The target is a winged helix-turn-helix domain-containing protein from Desulfosarcina.

Target sequence: MQSEPDKKIALKQLRQERRQSIKKATAAMKAQRKTIKAIEASLSNGAATVPEIAVRAGIPTDEALWFIATMKKYGQVVEEGKDGGYYRYTSIHAEAEDKKTGDRP

Starting nanobody binder, numbered sequentially along the chain: QVQLVESGGGLVQAGGSLRLSCAASGSISNTIAIGWYRQAPGKERELVAAIIGEDEKFYADSVKGRFTISRDNAKNTVYLQMNSLKPEDTAVYYCNFLQVDSRYPPGLMIDYWGKGTPVTVSS

Folding the sequences together gives this model.
Amino acid sequence: MQSEPDKKIALKQLRQERRQSIKKATAAMKAQRKTIKAIEASLSNGAATVPEIAVRAGIPTDEALWFIATMKKYGQVVEEGKDGGYYRYTSIHAEAEDKKTGDRP
Amino acid sequence: QVQLVESGGGLVQAGGSLRLSCAASGSISNTIAIGWYRQAPGKERELVAAIIGEDEKFYADSVKGRFTISRDNAKNTVYLQMNSLKPEDTAVYYCNFLQVDSRYPPGLMIDYWGKGTPVTVSS
């Protein structure tokens, strides 16, 4: 399709936009995985509220809140009671290892 | 793909009340969290209140007991009821919706922001 220079330019621009979008999404997912691992590490010593998780993971409290909301939706953390106005959360992965050994003899 | 429009801000005397609204339109079915932020001149933006999941509410210590976040799912609207207002509450208030793209486990987090509604509390 080389009969129309405007079409060739538009297709090149679309391909470049797609490549930039893929790079941006890949970088965002890599950063998310790093934050998720930091949160999971912060819960290895027991359940915690979002402000406690934020301090232990070294991230702002609002960031911890949004990641906990996401991780709860996908079953990576569960609520384990309340502390004042905040729920306490625990990691499924650490408890799953213990419960998996106990549940599957 | 989500448009957020805040309203209800304005000038109010200390001790007064305001109710902020955030009307959402577009593709809102993937929303997993909703928040209100505020930013005063020369300060960093701060989270004021949030709803995560179906019913867990968070409030900053500075507004706890005075502010209430709520939602009306039929109207796709989020509210911030602000009571016992103080001069320290003066700021531009922004509503924020968090969504995830579930095609990528655990989901690519995407947030949307309104343009903000100014609130001024005079002494």

All structures and changes in binding here come from computation, not from measurement.

## Trial 1: L98->D/Y104->G

In the binder's CDR3, L98 rests against target W66, and Y104 against target M29. Is the L98->D/Y104->G variant a poorer binder than the starting design?

Result: Yes, it is predicted to be far poorer. No reliable bound structure emerges. Placing a charge against tryptophan and removing an aromatic ring could both be costly.

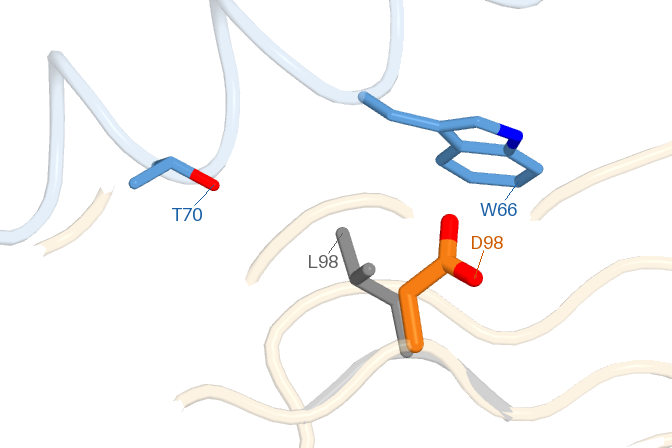
L98->D is overlaid on the earlier pose near target W66 and T70, with the old side chain gray, the new one orange and target residues blue. Dashes in these pictures mark polar contacts in a single prediction; the description keeps to bonds found in a majority of the models.

## Trial 2: M109->Q

Binder M109 touches target Q32, W66, F67 and T70, and its backbone hydrogen-bonds to Q32. Does M109->Q leave binding better or worse?

Result: Better, by prediction, and the mutation is carried forward. Glutamine keeps the backbone bond and adds hydrogen bonds to target T70 and the W66 backbone. Its amide probably satisfies polar groups that methionine only covers.

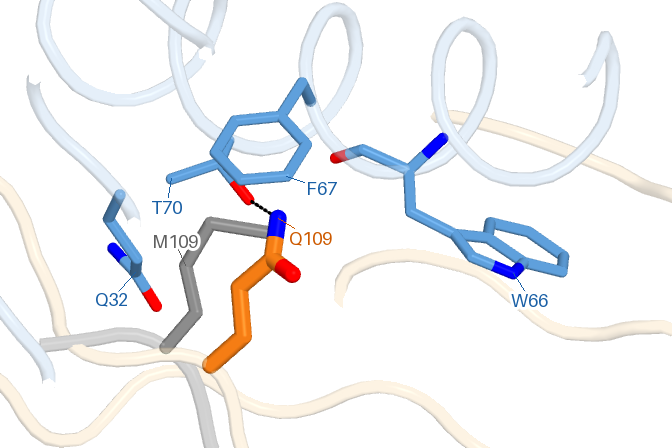
M109->Q is shown among target Q32, W66, F67 and T70.

## Trial 3: G107->V/Q109->N

Binder G107 and Q109 both hydrogen-bond to target Q32 through their backbones, and Q109 also bonds to target W66 and T70. Does G107->V/Q109->N gain or lose affinity?

Result: It loses predicted affinity. V107 touches target Q32 without the hydrogen bond, and N109 only grazes it. Asparagine may be too short, and valine may restrict the loop.

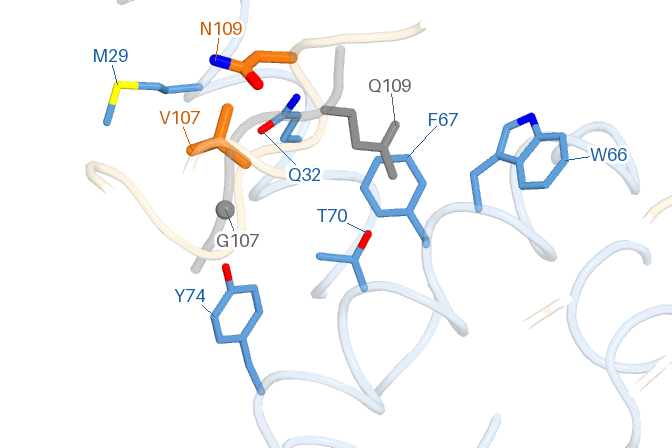
G107->V/Q109->N appears with target M29, Q32, W66, F67, T70 and Y74.

## Trial 4: L98->M/L108->M

Binder L98 meets target W66, while L108 lies against target A28 and M29. Is L98->M/L108->M a poorer binder than the best design so far?

Result: Yes, far poorer in the model. M98 still meets target W66, but M108 keeps only target M29, and binder L47 loses target W66. Leucine's branched shape may fit better at either site or both.

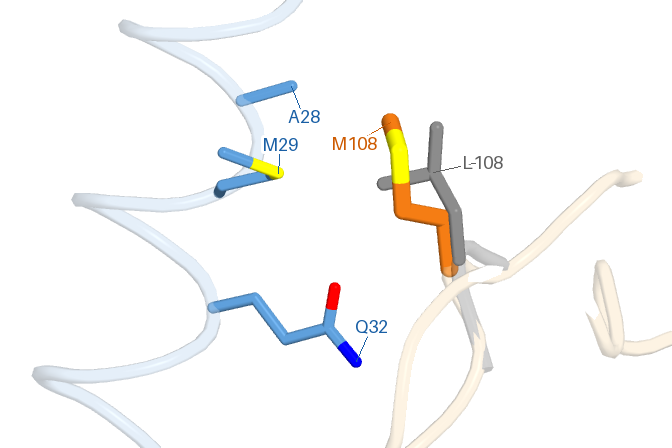
L108->M is shown beside target A28, M29 and Q32.

## Trial 5: I32->V/R103->F

In CDR1, I32 sits on target A69, T70 and K73, while R103 in CDR3 has no lasting contact. Does the I32->V/R103->F variant bind the target better or worse than the best design so far?

Result: Predicted binding is better, and both mutations stay. V32 keeps target A69 and K73. F103 only brushes target Y74, but binder P105 now touches that tyrosine and the S102 backbone bonds to it, while binder Y104 leaves target A25 and M29. CDR3 may have settled differently, though neither mutation can be credited alone.

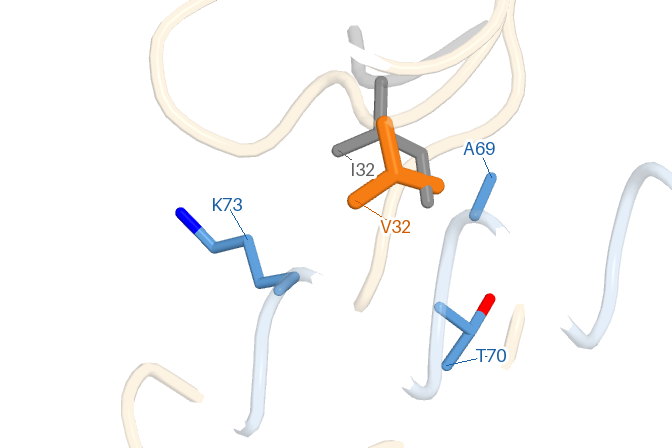
I32->V is shown against target A69, T70 and K73.

## Trial 6: S102->T/F103->W

Binder S102 makes a backbone hydrogen bond to target Y74, which F103 skims. Does S102->T/F103->W raise or lower affinity?

Result: It lowers the computed affinity. T102 loses the bond, and W103 finds no stable partner. The added bulk may keep this stretch from seating against the target.

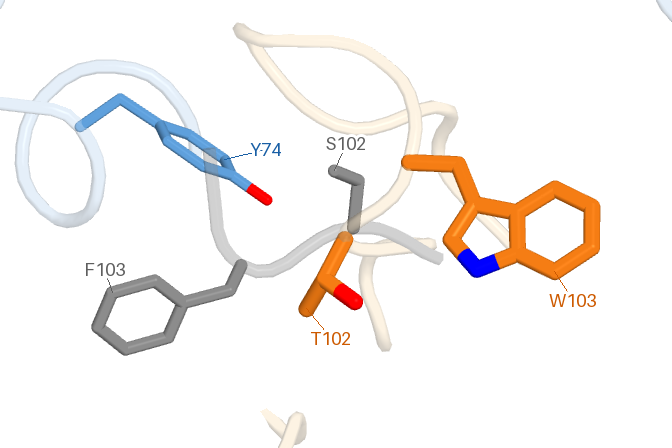
S102->T/F103->W appears near target Y74.

## Trial 7: L98->M

Binder L98 leans on target W66. Does L98->M alone make a poorer binder?

Result: Yes, a much poorer one is predicted. Methionine still touches target W66, while binder Q109 loses its backbone bond to target Q32. The contacts hardly explain so large a drop, but it suggests that shape matters here as well as hydrophobicity, and that this mutation contributes to the loss in trial 4.

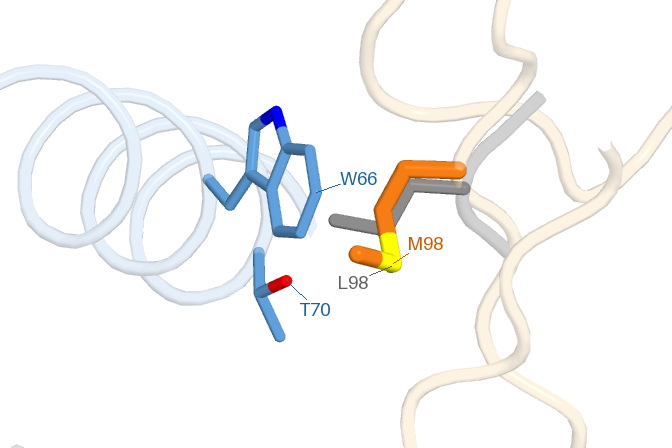
L98->M is shown beside target W66 and T70.

## Trial 8: V32->L/P105->L

Binder V32 contacts target A69 and K73, and P105 rests on target Y74. Is binding better or worse with V32->L/P105->L?

Result: Far worse, according to the prediction. L32 adds target T70, but L105 makes no lasting contact and binder L47 loses target W66. Leucine may crowd the target helix at position 32, or removing proline may loosen CDR3.

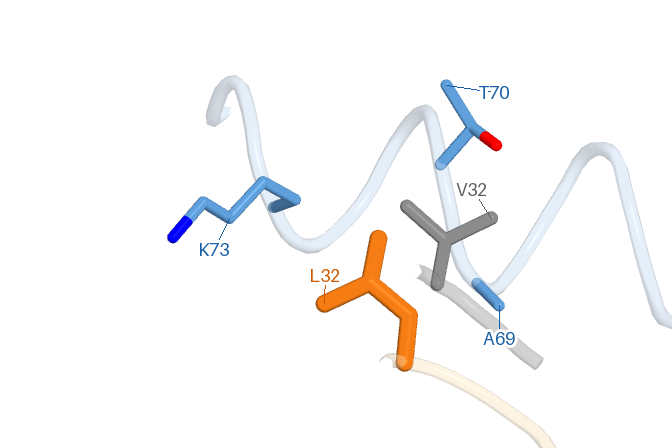
V32->L is shown against target A69, T70 and K73.

## Trial 9: G107->P

Binder G107 engages target Q32 through a backbone hydrogen bond. Does G107->P gain or lose affinity?

Result: It is expected to lose affinity. Proline lies against target Y74, and binder positions 107 and 109 both lose their backbone bonds to target Q32. Glycine probably permits a loop shape that the rigid ring disfavors.

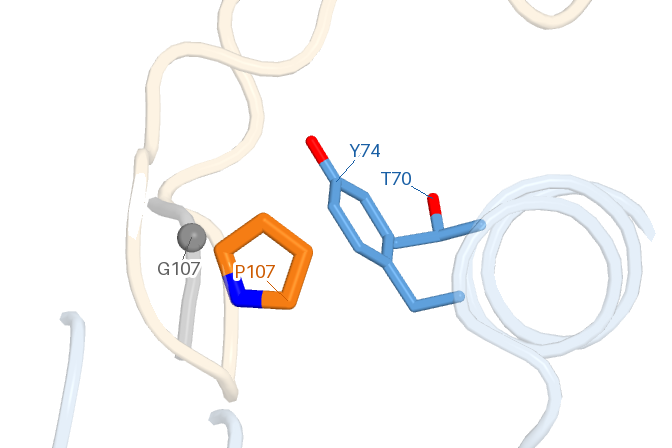
G107->P appears with target T70 and Y74.

## Trial 10: S102->L

The backbone of binder S102 bonds to target Y74. Is the S102->L variant a poorer binder than the best design so far?

Result: Yes, modelled binding is poorer. Leucine only grazes target Y74, and binder P105 loses its contact there. Together with the threonine variant, this suggests a preference for a small residue.

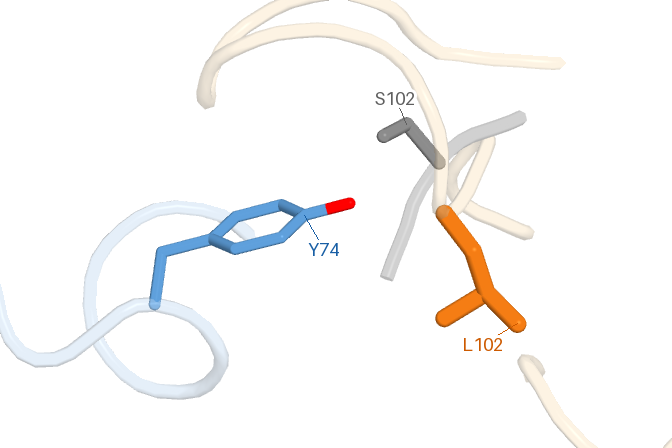
S102->L is shown next to target Y74.

## Trial 11: P106->F/D111->H

In CDR3, P106 now touches target M29, and D111 has no consistent partner. Does P106->F/D111->H leave binding better or worse?

Result: Better in the model, and both mutations are kept. F106 reaches target Q76, and H111 meets target W66. Binder Y104 regains target A25 and M29, while S102 trades its backbone bond to target Y74 for a side-chain one. Histidine may suit tryptophan better than aspartate does, but the two mutations' effects cannot be separated.

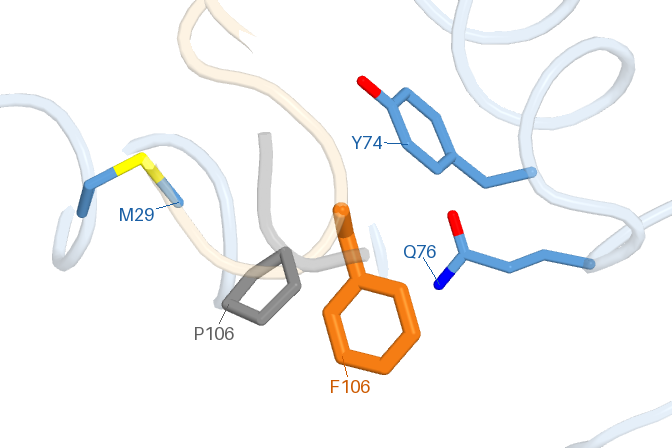
P106->F appears with target M29, Y74 and Q76.

## Trial 12: F58->Y/G107->P

In CDR2, F58 nestles among target V50, P51, L65 and Y86, while binder G107 bonds to target Q32. Does F58->Y/G107->P gain or lose affinity?

Result: Predicted affinity falls. Y58 exchanges target V50 and P51 for T61. P107 keeps the backbone bond this time and touches target T70 and Y74, but binder S102 loses its hydrogen bond and F106 leaves target Q76. Given trial 9, proline is the likelier cause.

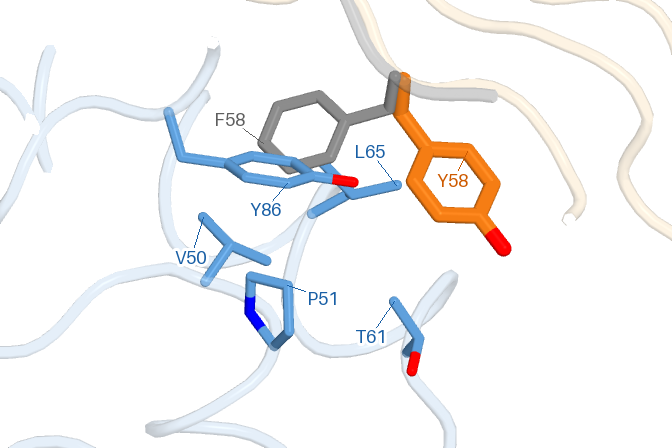
F58->Y is shown among target V50, P51, T61, L65 and Y86.

## Trial 13: K57->M/F58->Y

Binder K57 just reaches target Y86, beside the hydrophobic patch that F58 occupies. Is K57->M/F58->Y a poorer binder?

Result: No, it is predicted to be about equivalent, and it is not adopted. M57 skims target G85 and Y86, while Y58 touches target T61, L65 and Y86. The patch seems to accept either aromatic ring.

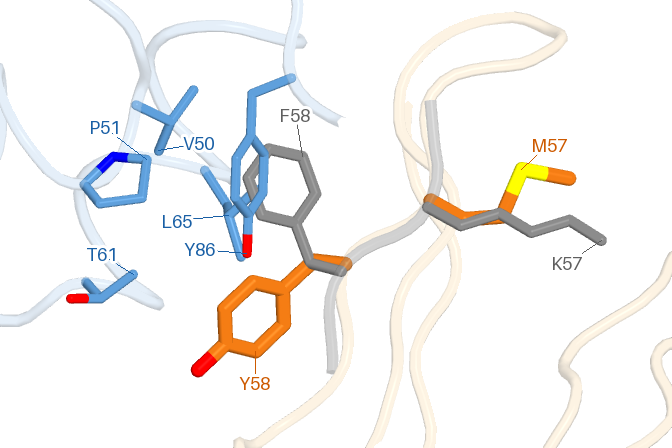
K57->M/F58->Y appears with target V50, P51, T61, L65 and Y86.

## Trial 14: F58->Y/V100->I

Binder F58 covers target V50, P51, L65 and Y86, and V100 in CDR3 lies on target T70, K73 and Y74. Does F58->Y/V100->I bind better or worse?

Result: Neither; computed binding looks about equal, so the best design so far stands. Y58 again shifts toward target T61. I100 keeps target T70 and Y74, apparently finding room for its extra carbon.

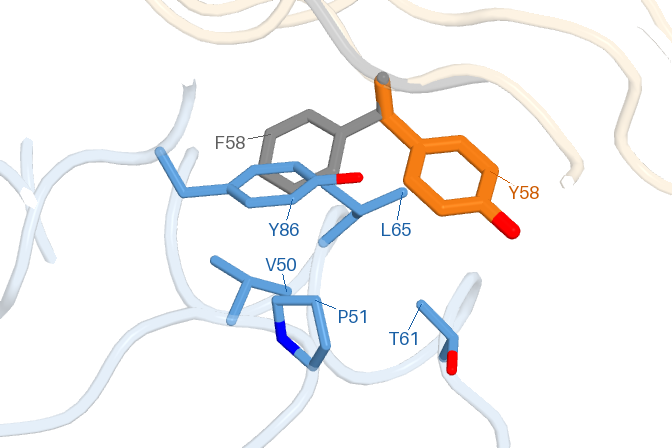
F58->Y is shown beside target V50, P51, T61, L65 and Y86.

## Trial 15: V100->I/G107->P

Binder V100 touches target T70, K73 and Y74, and G107 bonds to target Q32. Does affinity rise or fall with V100->I/G107->P?

Result: It is predicted to fall. I100 preserves valine's contacts, while P107 trades its hydrogen bond for contact with target T70 and Y74. Binder F106 loses target Q76 and L108 loses target A28, again suggesting that proline distorts the loop.

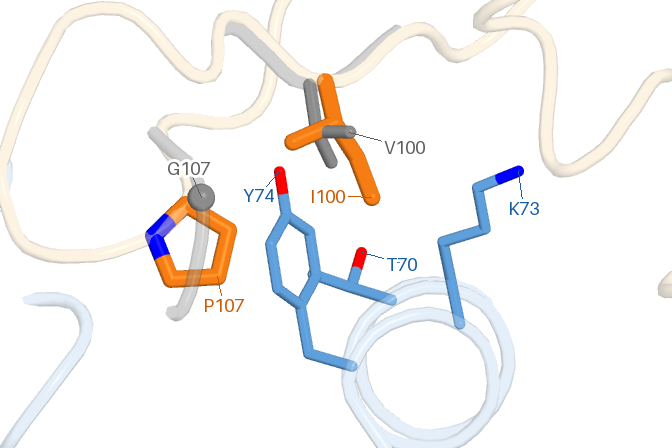
V100->I/G107->P appears with target T70, K73 and Y74.

## Trial 16: K57->M/G107->P

Binder K57 brushes target Y86, and the G107 backbone holds target Q32. Is K57->M/G107->P a poorer binder?

Result: Yes, it is predicted to be poorer. M57 stays at the fringe of the interface. P107 retains the bond and touches target T70 and Y74, yet binder Q109 loses its packing against target Q32. Keeping that hydrogen bond does not seem enough to replace glycine.

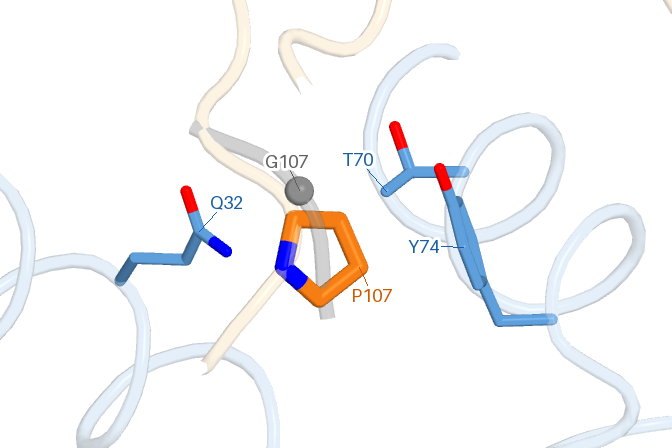
G107->P is shown with target Q32, T70 and Y74.

## Trial 17: K57->M/V100->I

Binder K57 lies at the edge of target Y86, and V100 rests on target T70, K73 and Y74. Does K57->M/V100->I leave binding better or worse?

Result: Neither; modelled binding is about the same, and the pair is not kept. Contacts at both positions change little. Binder S102 loses its bond to target Y74, as it also does in trial 14, so that bond may be dispensable.

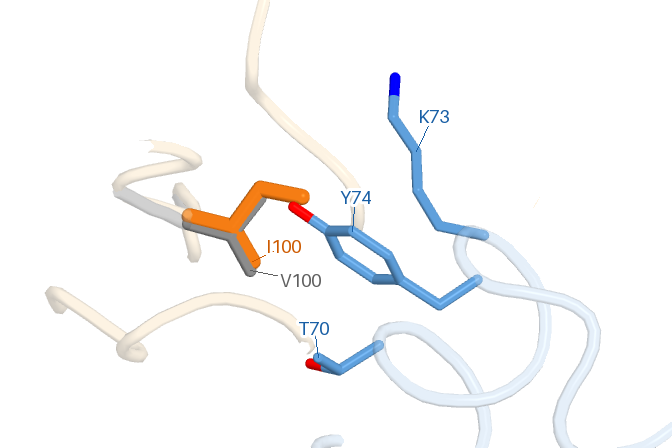
V100->I is shown against target T70, K73 and Y74.

## Trial 18: Y104->L/F106->Y

Binder Y104 lies on target A25 and M29, and F106 on target Q76. Does Y104->L/F106->Y gain or lose affinity?

Result: It loses affinity in the model. L104 makes no persistent contact, and Y106 moves to target M29. Leucine may lack the reach of tyrosine, though either mutation could be responsible.

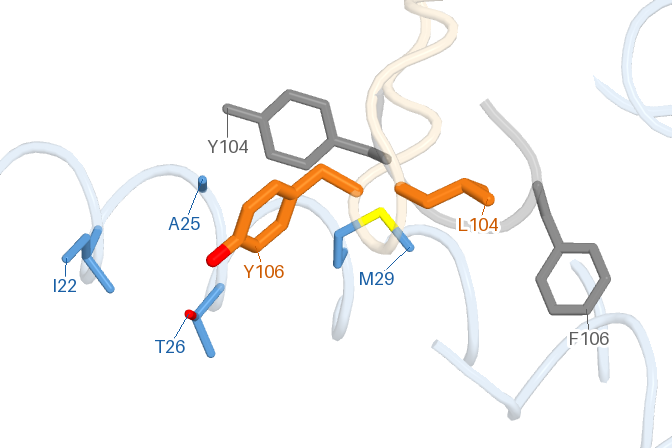
Y104->L/F106->Y appears near target I22, A25, T26 and M29, with the old binder overlaid on the new pose.

## The best design

The overall best carries I32->V/R103->F/P106->F/M109->Q/D111->H. It is predicted to bind far better than the starting design, with a confidently modelled interface.

Final sequence: QVQLVESGGGLVQAGGSLRLSCAASGSISNTVAIGWYRQAPGKERELVAAIIGEDEKFYADSVKGRFTISRDNAKNTVYLQMNSLKPEDTAVYYCNFLQVDSFYPFGLQIHYWGKGTPVTVSS

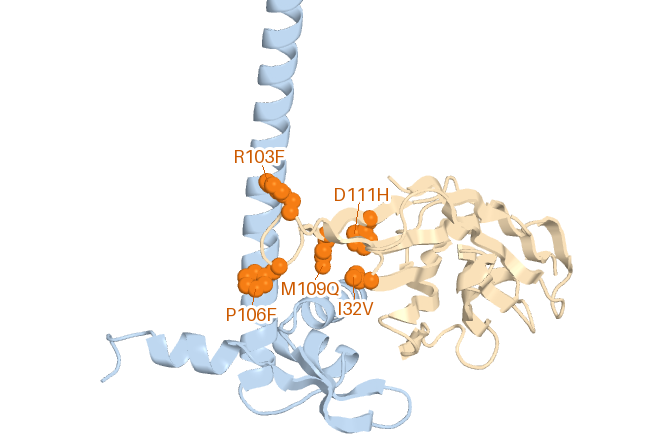
The final complex shows the target in pale blue and the binder in pale orange, with side chains changed from the start as orange spheres.

## What this target wants

The predictions favor a binder that surrounds target W66, here with A33, Y37, L47, A50, L98 and H111, with Y37 also hydrogen-bonding to target D62 and W66. The clearest preferences are in CDR3: branched leucine at 98, small serine at 102, flexible glycine at 107, and glutamine at 109, whose amide reaches target T70 and the W66 backbone.

Around this core, the favored binder puts compact hydrophobic residues at 32 and 100 against the target helix, an aromatic ring at 58 against target L65 and Y86, and Y104 and L108 against target A25 and M29. Binder F106 reaches target Q76. These choices rest on paired mutations, and the hydrogen bonds from binder E56 to target Y87 and Y89 go untested.

The predictions argue against methionine at binder position 98, bulk at 102 and proline at 107, and less directly against a charge at 98 or a shorter amide at 109. Extra hydrophobic contact seems a poor trade when it disturbs the shape of CDR3.